# Editing a minibinder against a USP8 dimerisation domain

The target is a USP8 dimerisation domain-containing protein from Amniota.

Target sequence: MPAVASVPKELYLCTSLKDLNKKTEIKAEKTSTKNYVQSALKIFKAAEECRLDRDEEKAYVLYMKYVTVYNLIKKRPDFKQQQDYFHSILGPTNIKKAIEEAERLSESLKLRYV

Starting binder: NRKKFLRGILFLVLYQAYKAVKVENPDMSIEEAEEEVVEAWKDDAKDLLEEEGEEITEEDIKEDLKEFLGDFDEEEIEKAVRLVLKVLKEAQ

Structure prediction before any mutation:
């Protein structure tokens, strides 16, 4: 049963998932955990907006970036010392959602790029 | 499929963690930076190995990393493979 809301935005960024993965790279930089947390929150919000807009390519890239940044900061000593605080900012279920959406989008995009 | 995606995510994150350690500590030797990553991530890798149930070969690791690190040249891929192998060995 097709609906306009279920139709993804036409592909425009890349021609393969391998090429799209190139756009997910996070450049390592010397920055505070607080700055990373704020950046991750912005990335997640942008990913959610792209998902609702059915922009699967951009949503995938942004969810993958969120997953990477979250995993990098969760091992930092100051993150561990204030886990409840940082998780309240990031949303404790958002990492699970980002991983689930990234996987779903990767499967959808693999079929679409064929 | 879910398992393979999560595995690839872990391998990607391990290499990105290594790069972050080097940026934060530019004078640290390669071996020291690798050991920082091994220590920080060995328990996560152990959880993956328990869920995987099967051997993860060097070629599996290289294939997954090539998918996620597509712009990296062969030298960078080999560095990432070496790191992943160290983490998995310590996790066992």

All structures and outcomes here come from computational prediction, and none has been confirmed by experiment.

## Binder helix 2 and contacts to either side

Problem: In the starting binder, the first parent, W41 lies against target N71, K74 and K75, while D44 forms salt bridges with both lysines. What does W41L/D44F do?

Solution: Computed binding goes down, so the parent stays. Both new side chains settle on target N71, and giving up the lysine contacts is the likely cost.

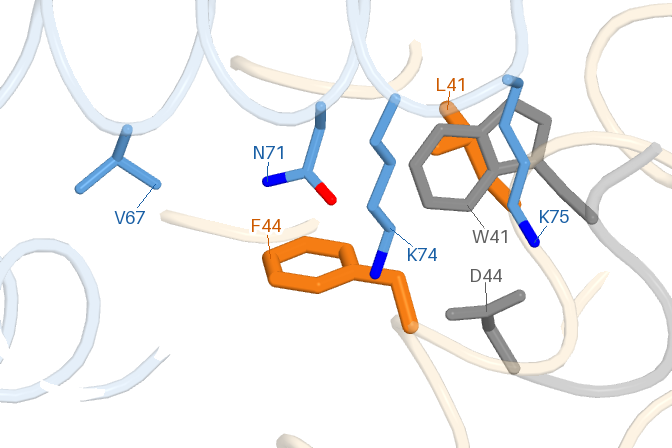
W41L/D44F beside target N71, K74 and K75, with old side chains gray, new ones orange and target residues blue. Throughout, dashed lines are the polar contacts of just the one model drawn; some don't hold up in repeat predictions, and the text doesn't count them.

Problem: Binder A40 makes a backbone hydrogen bond to target K75, and binder D71 pairs with the charge of target K22. How does A40L/D71P fare?

Solution: This variant is a better predicted binder and becomes the parent. L40 keeps the hydrogen bond, and P71 touches K22 without a salt bridge. Proline may steady its loop, though either edit could be responsible.

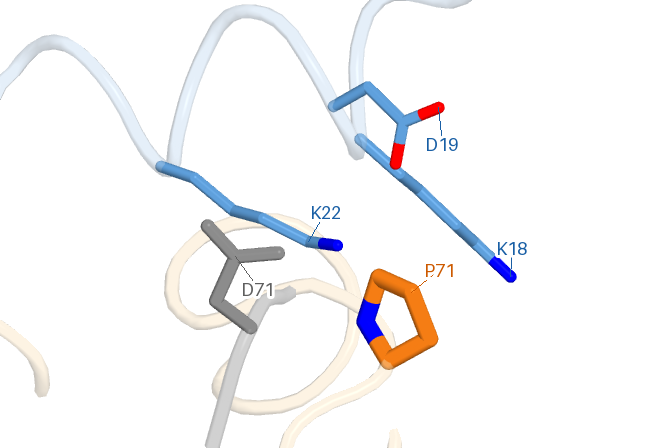
D71P near target K18, D19 and K22, with the old binder laid onto the new pose.

Problem: Binder F5 rests on target A102 and E103, and binder D44 offers its charge to the target's lysines. What follows from F5N/D44W?

Solution: The modelled interaction gets much weaker. The binder shifts, with N5 reaching target E107 and K110, and W44 meeting target V67, N71, I95 and I99. These contacts apparently cannot replace the lost ring and charge.

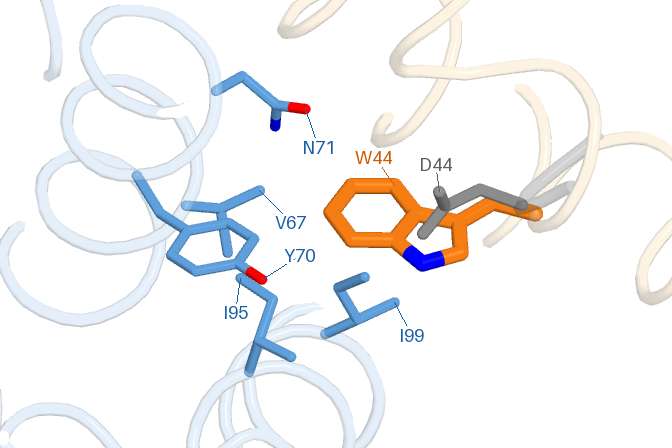
D44W among target V67, N71, I95 and I99, with the old binder laid onto the new pose.

Problem: Binder K19 forms a salt bridge with target E25. What if it changes along with the ring on target A102 and E103, in F5N/K19H?

Solution: The variant is a far poorer predicted binder. It has no reliable placement on the target, so its contacts cannot be interpreted. Suspicion falls on F5N, shared with the previous variant, but neither isolates it.

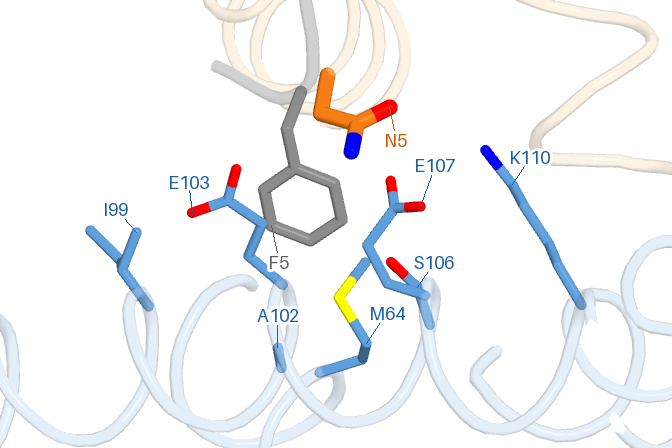
F5N near target A102, E103 and S106, with the variant laid onto the parent's pose.

Problem: Binder N1 only brushes target E103 and E107, whereas binder W41 spans target N71, K74 and K75. What is the effect of N1S/W41F?

Solution: Computed binding goes up, and both edits are carried forward. S1 stays marginal, while F41 leans on K75. A smaller ring may fit better along the lysine's hydrocarbon stem, although S1 could contribute.

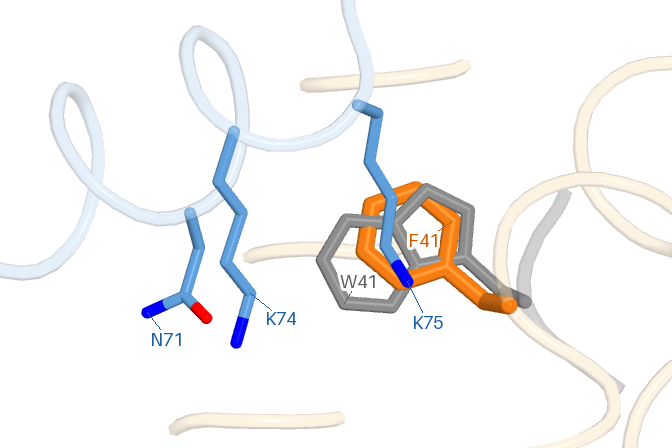
W41F beside target N71, K74 and K75.

## Binder helix 1 and the loop after helix 3

Problem: Binder R2 and K19 make salt bridges to target E103 and E25, respectively. How does R2Q/K19P compare with the parent?

Solution: It is inferior by the score. Q2 hydrogen-bonds to E103 and P19 grazes target A28, but both bridges are gone. That loss may explain the result, as may proline's tendency to disrupt a helix.

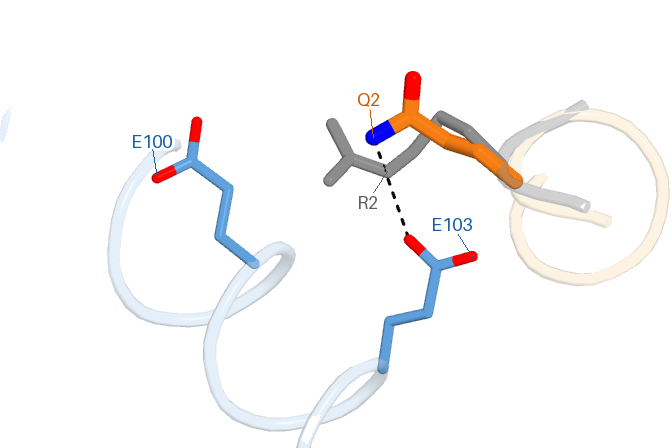
R2Q beside target E100 and E103.

Problem: Binder V13 sits against target N71, and binder L83 has no lasting contact with the target. What does V13I/L83V do?

Solution: The pair is predicted to be harmful. I13 still meets N71 and V83 stays off the interface, but binder I9 loses target V67. Extra bulk at 13 or altered packing within the binder could be the cause.

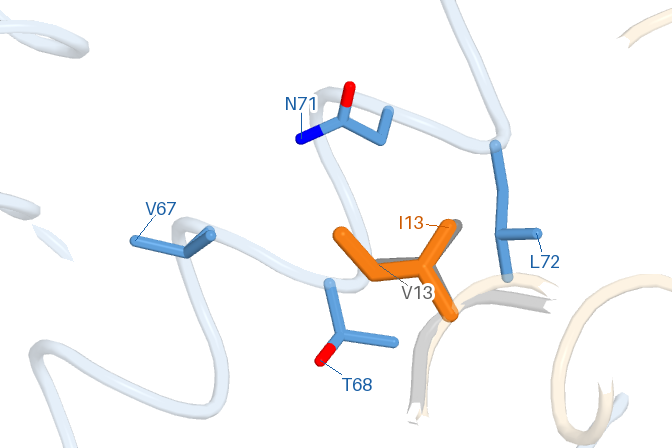
V13I among target V67, T68, N71 and L72.

Problem: Binder I9 contacts the hydrophobic target V67. What happens with I9M alone?

Solution: Computed binding goes down sharply. M9 reaches target M64 as well as V67, so the contacts do not explain the drop. Perhaps compact, branched isoleucine fits better than a longer side chain.

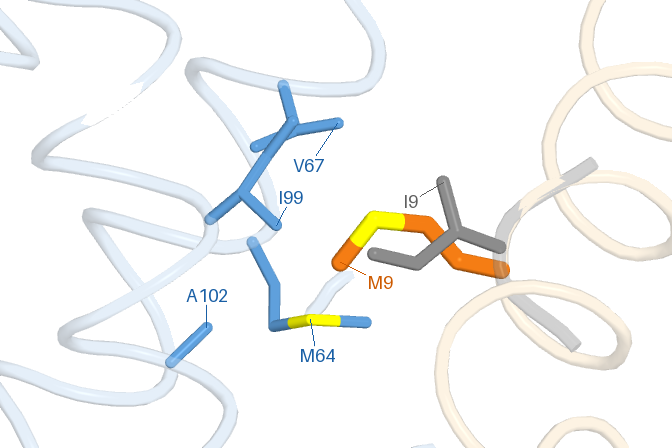
I9M near target M64, V67, I99 and A102.

Problem: In the binder's loop, F72 makes only glancing contact with target K22. How does F72R fare?

Solution: The modelled interaction gets stronger, making this variant the parent. R72 forms a salt bridge with target E25 and lies along K22, which gains a backbone hydrogen bond with binder P71. These gains seem to outweigh the repulsion between R72 and K22.

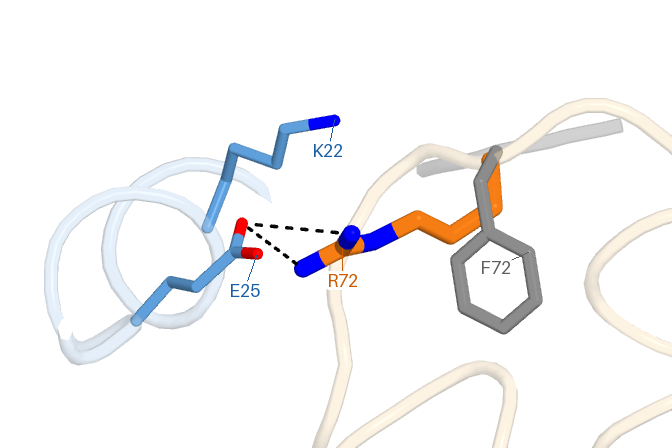
F72R beside target K22 and E25.

Problem: Binder F5 covers target A102 and E103, and binder I9 meets target V67. What comes of enlarging both with F5Y/I9F?

Solution: The result is a poorer predicted binder. Y5 keeps the same partners and F9 adds target M64. As with I9M, a longer residue at 9 may fit less well, but the tyrosine hydroxyl could also matter.

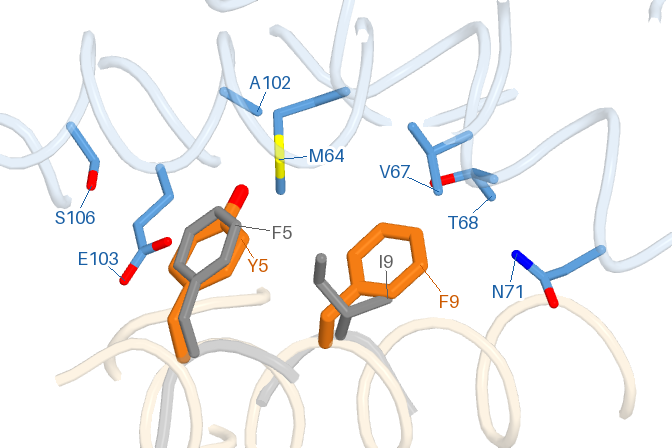
F5Y/I9F near target M64, V67, A102 and E103.

Problem: F5A alone trims the binder's ring on target A102 and E103 to a methyl group. What is the outcome?

Solution: This variant is far inferior by the score. A5 hardly reaches E103. The isolated edit suggests that the ring's broad surface anchors helix 1, consistent with both F5N variants.

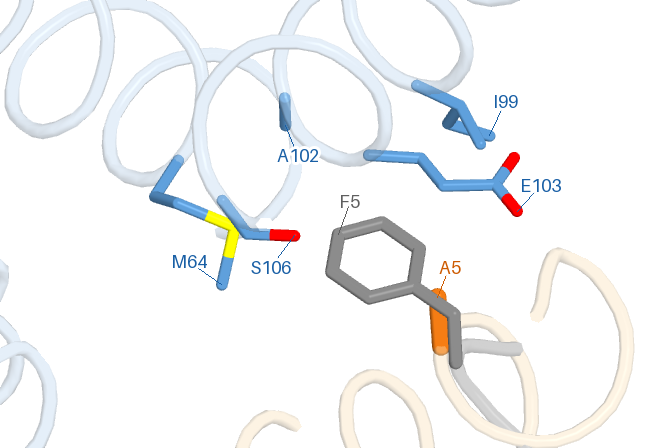
F5A near target A102, E103 and S106.

## Around binder helix 3

Problem: Binder L40 has a backbone hydrogen bond to target K75, and binder K66 skims target K18. What does L40M/K66R change?

Solution: Computed binding stays about level, and the parent is retained. M40 keeps the bond and adds packing against K75, while R66 remains peripheral. A backbone contact plausibly tolerates different side chains.

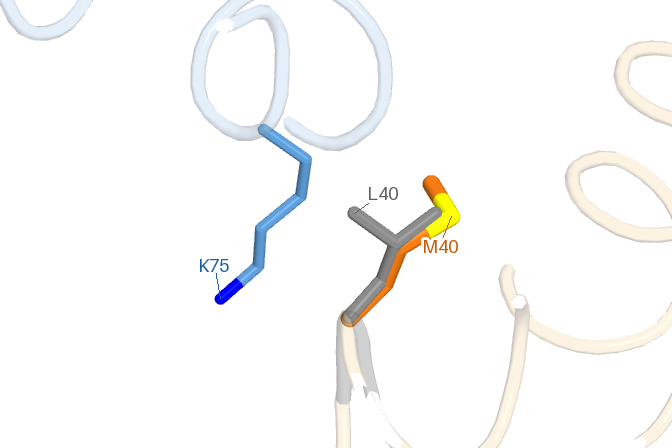
L40M beside target K75.

Problem: Binder E67 makes a backbone hydrogen bond to target N21. What happens when E67Q removes its charge?

Solution: The edit is predicted to be harmless, but is not adopted. Q67 preserves the bond and also touches target K18, suggesting that the charge is dispensable.

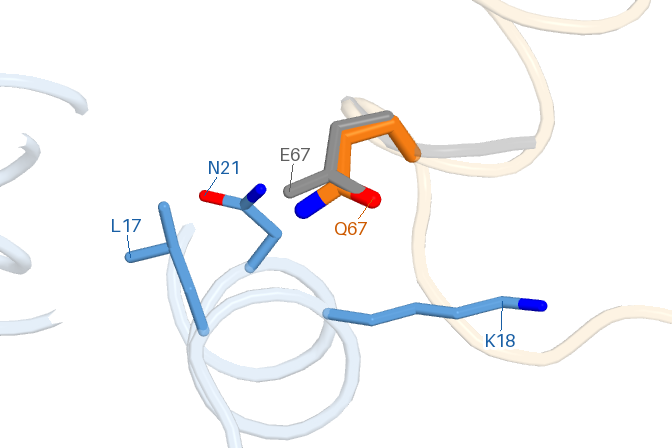
E67Q near target L17, K18 and N21.

Problem: Binder F68 presses against target M64, while binder G70 lightly touches target K18, N21 and K22. How does F68S/G70M fare?

Solution: The modelled interaction becomes much weaker. S68 makes a backbone hydrogen bond to N21 and M70 meets K22, but position 68 no longer covers M64. Binder Q16 and P71 lose contacts too. Losing the hydrophobic pairing is a plausible cause, though G70M may share the blame.

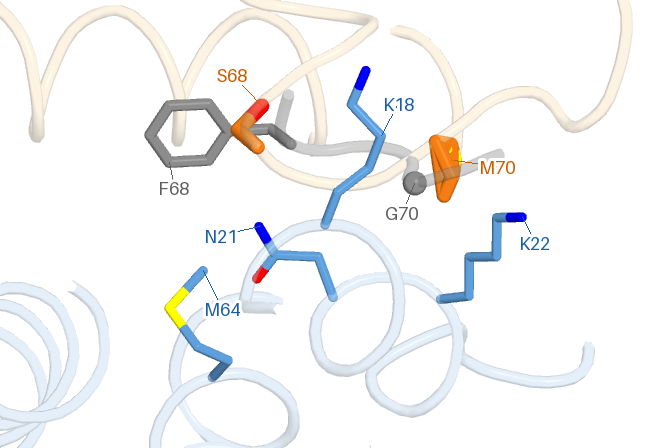
F68S/G70M near target K18, N21, K22 and M64.

## The edges of the interface

Problem: Binder R2 pairs with target E103, and binder R72 with target E25 while resting on target K22. What does R2L/R72K do?

Solution: The variant is roughly equal by the score, so the parent stands. L2 touches E103 without the salt bridge or hydrogen bond, and K72 keeps the E25 bridge. Either positive residue appears to serve at 72.

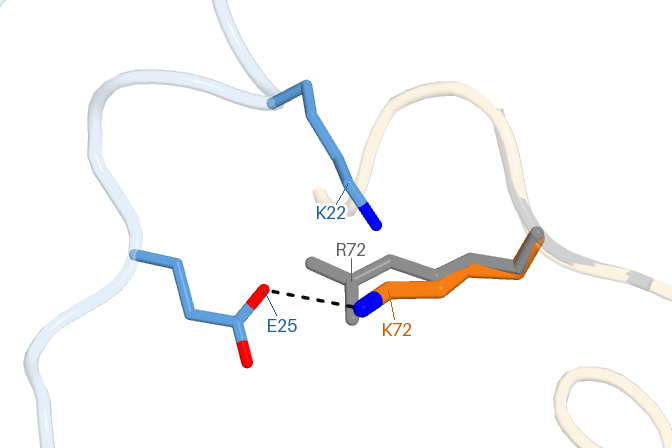
R72K beside target K22 and E25.

Problem: Binder A20 just reaches target A28, and binder G70 brushes target K18, N21 and K22. What follows from A20N/G70E?

Solution: Computed binding goes down. N20 hydrogen-bonds to target Y36 and E70 touches K22, but binder P71 loses its contact with target D19 and its bond to K22. Replacing glycine may disturb the loop, though no variant tests that alone.

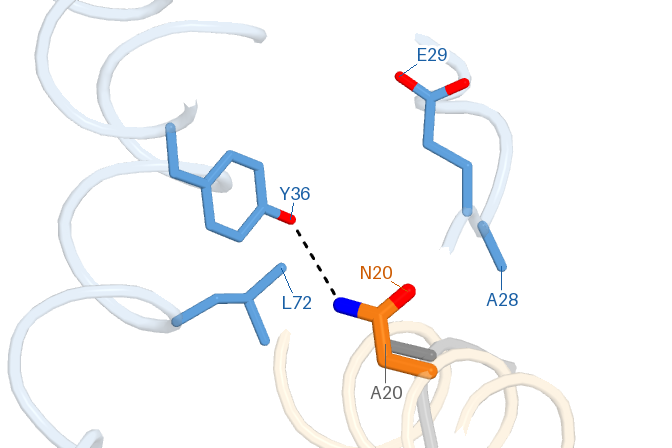
A20N among target A28, E29, Y36 and L72.

Problem: Binder V23 lies on target A28 and E29, and binder R72 engages target K22 and E25. How does V23I/R72K compare?

Solution: The modelled interaction is essentially unchanged, and neither edit is kept. I23 has the same partners and K72 again bridges to E25, so these conservative edits seem to preserve what matters.

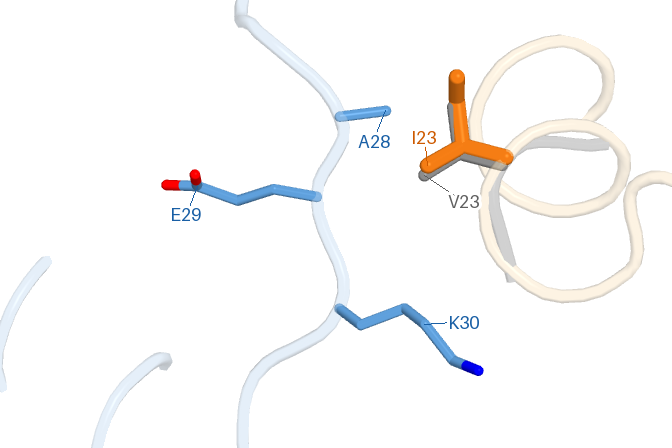
V23I near target A28, E29 and K30.

Problem: The ring of binder F41 leans on target K75. What does F41V do?

Solution: It gives a poorer predicted binder and is set aside. V41 still touches K75, but probably offers the lysine less surface than a flat ring does.

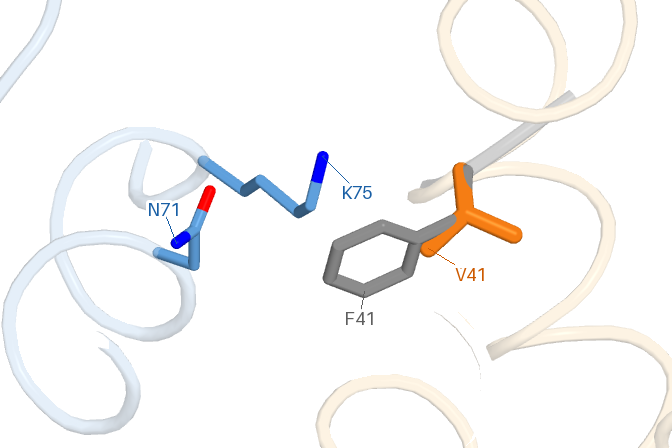
F41V beside target N71 and K75.

## The whole interface

The best design carries N1S/A40L/W41F/D71P/F72R and is a far better predicted binder than the start, with a confidently modelled interface.

Final binder: SRKKFLRGILFLVLYQAYKAVKVENPDMSIEEAEEEVVELFKDDAKDLLEEEGEEITEEDIKEDLKEFLGPRDEEEIEKAVRLVLKVLKEAQ

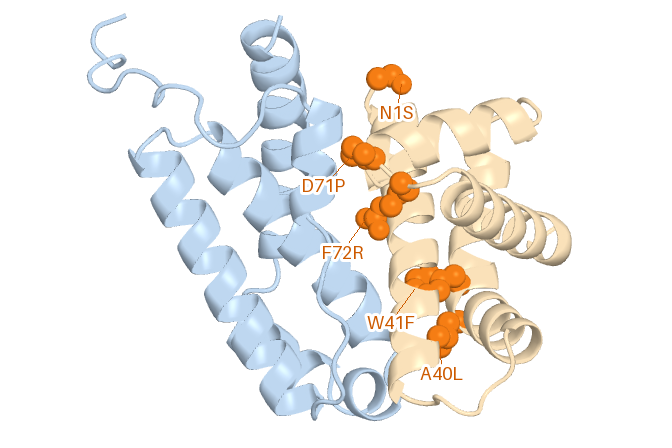
The final complex, with the target pale blue, the binder pale orange and side chains that differ from the start as orange spheres.

The predictions favor well-fitted hydrophobic side chains on the binder: phenylalanine at 5 against target A102 and E103, isoleucine at 9 against target V67, and phenylalanine at 41 along target K75. Single edits support all three, as well as a positive residue at 72 facing target E25.

Paired edits argue more tentatively for keeping binder F68 on target M64, V13 on target N71, the loop's G70 and P71, and the salt bridges from binder K19 and D44 to target E25 and K75. Binder positions 23, 40, 66 and 67 appear to tolerate similar residues.

The changes to avoid, by these predictions, are removing the binder's interface rings at 5, 41 or probably 68, and lengthening residue 9. New contacts alone are a poor guide, since several variants gain them while computed binding falls.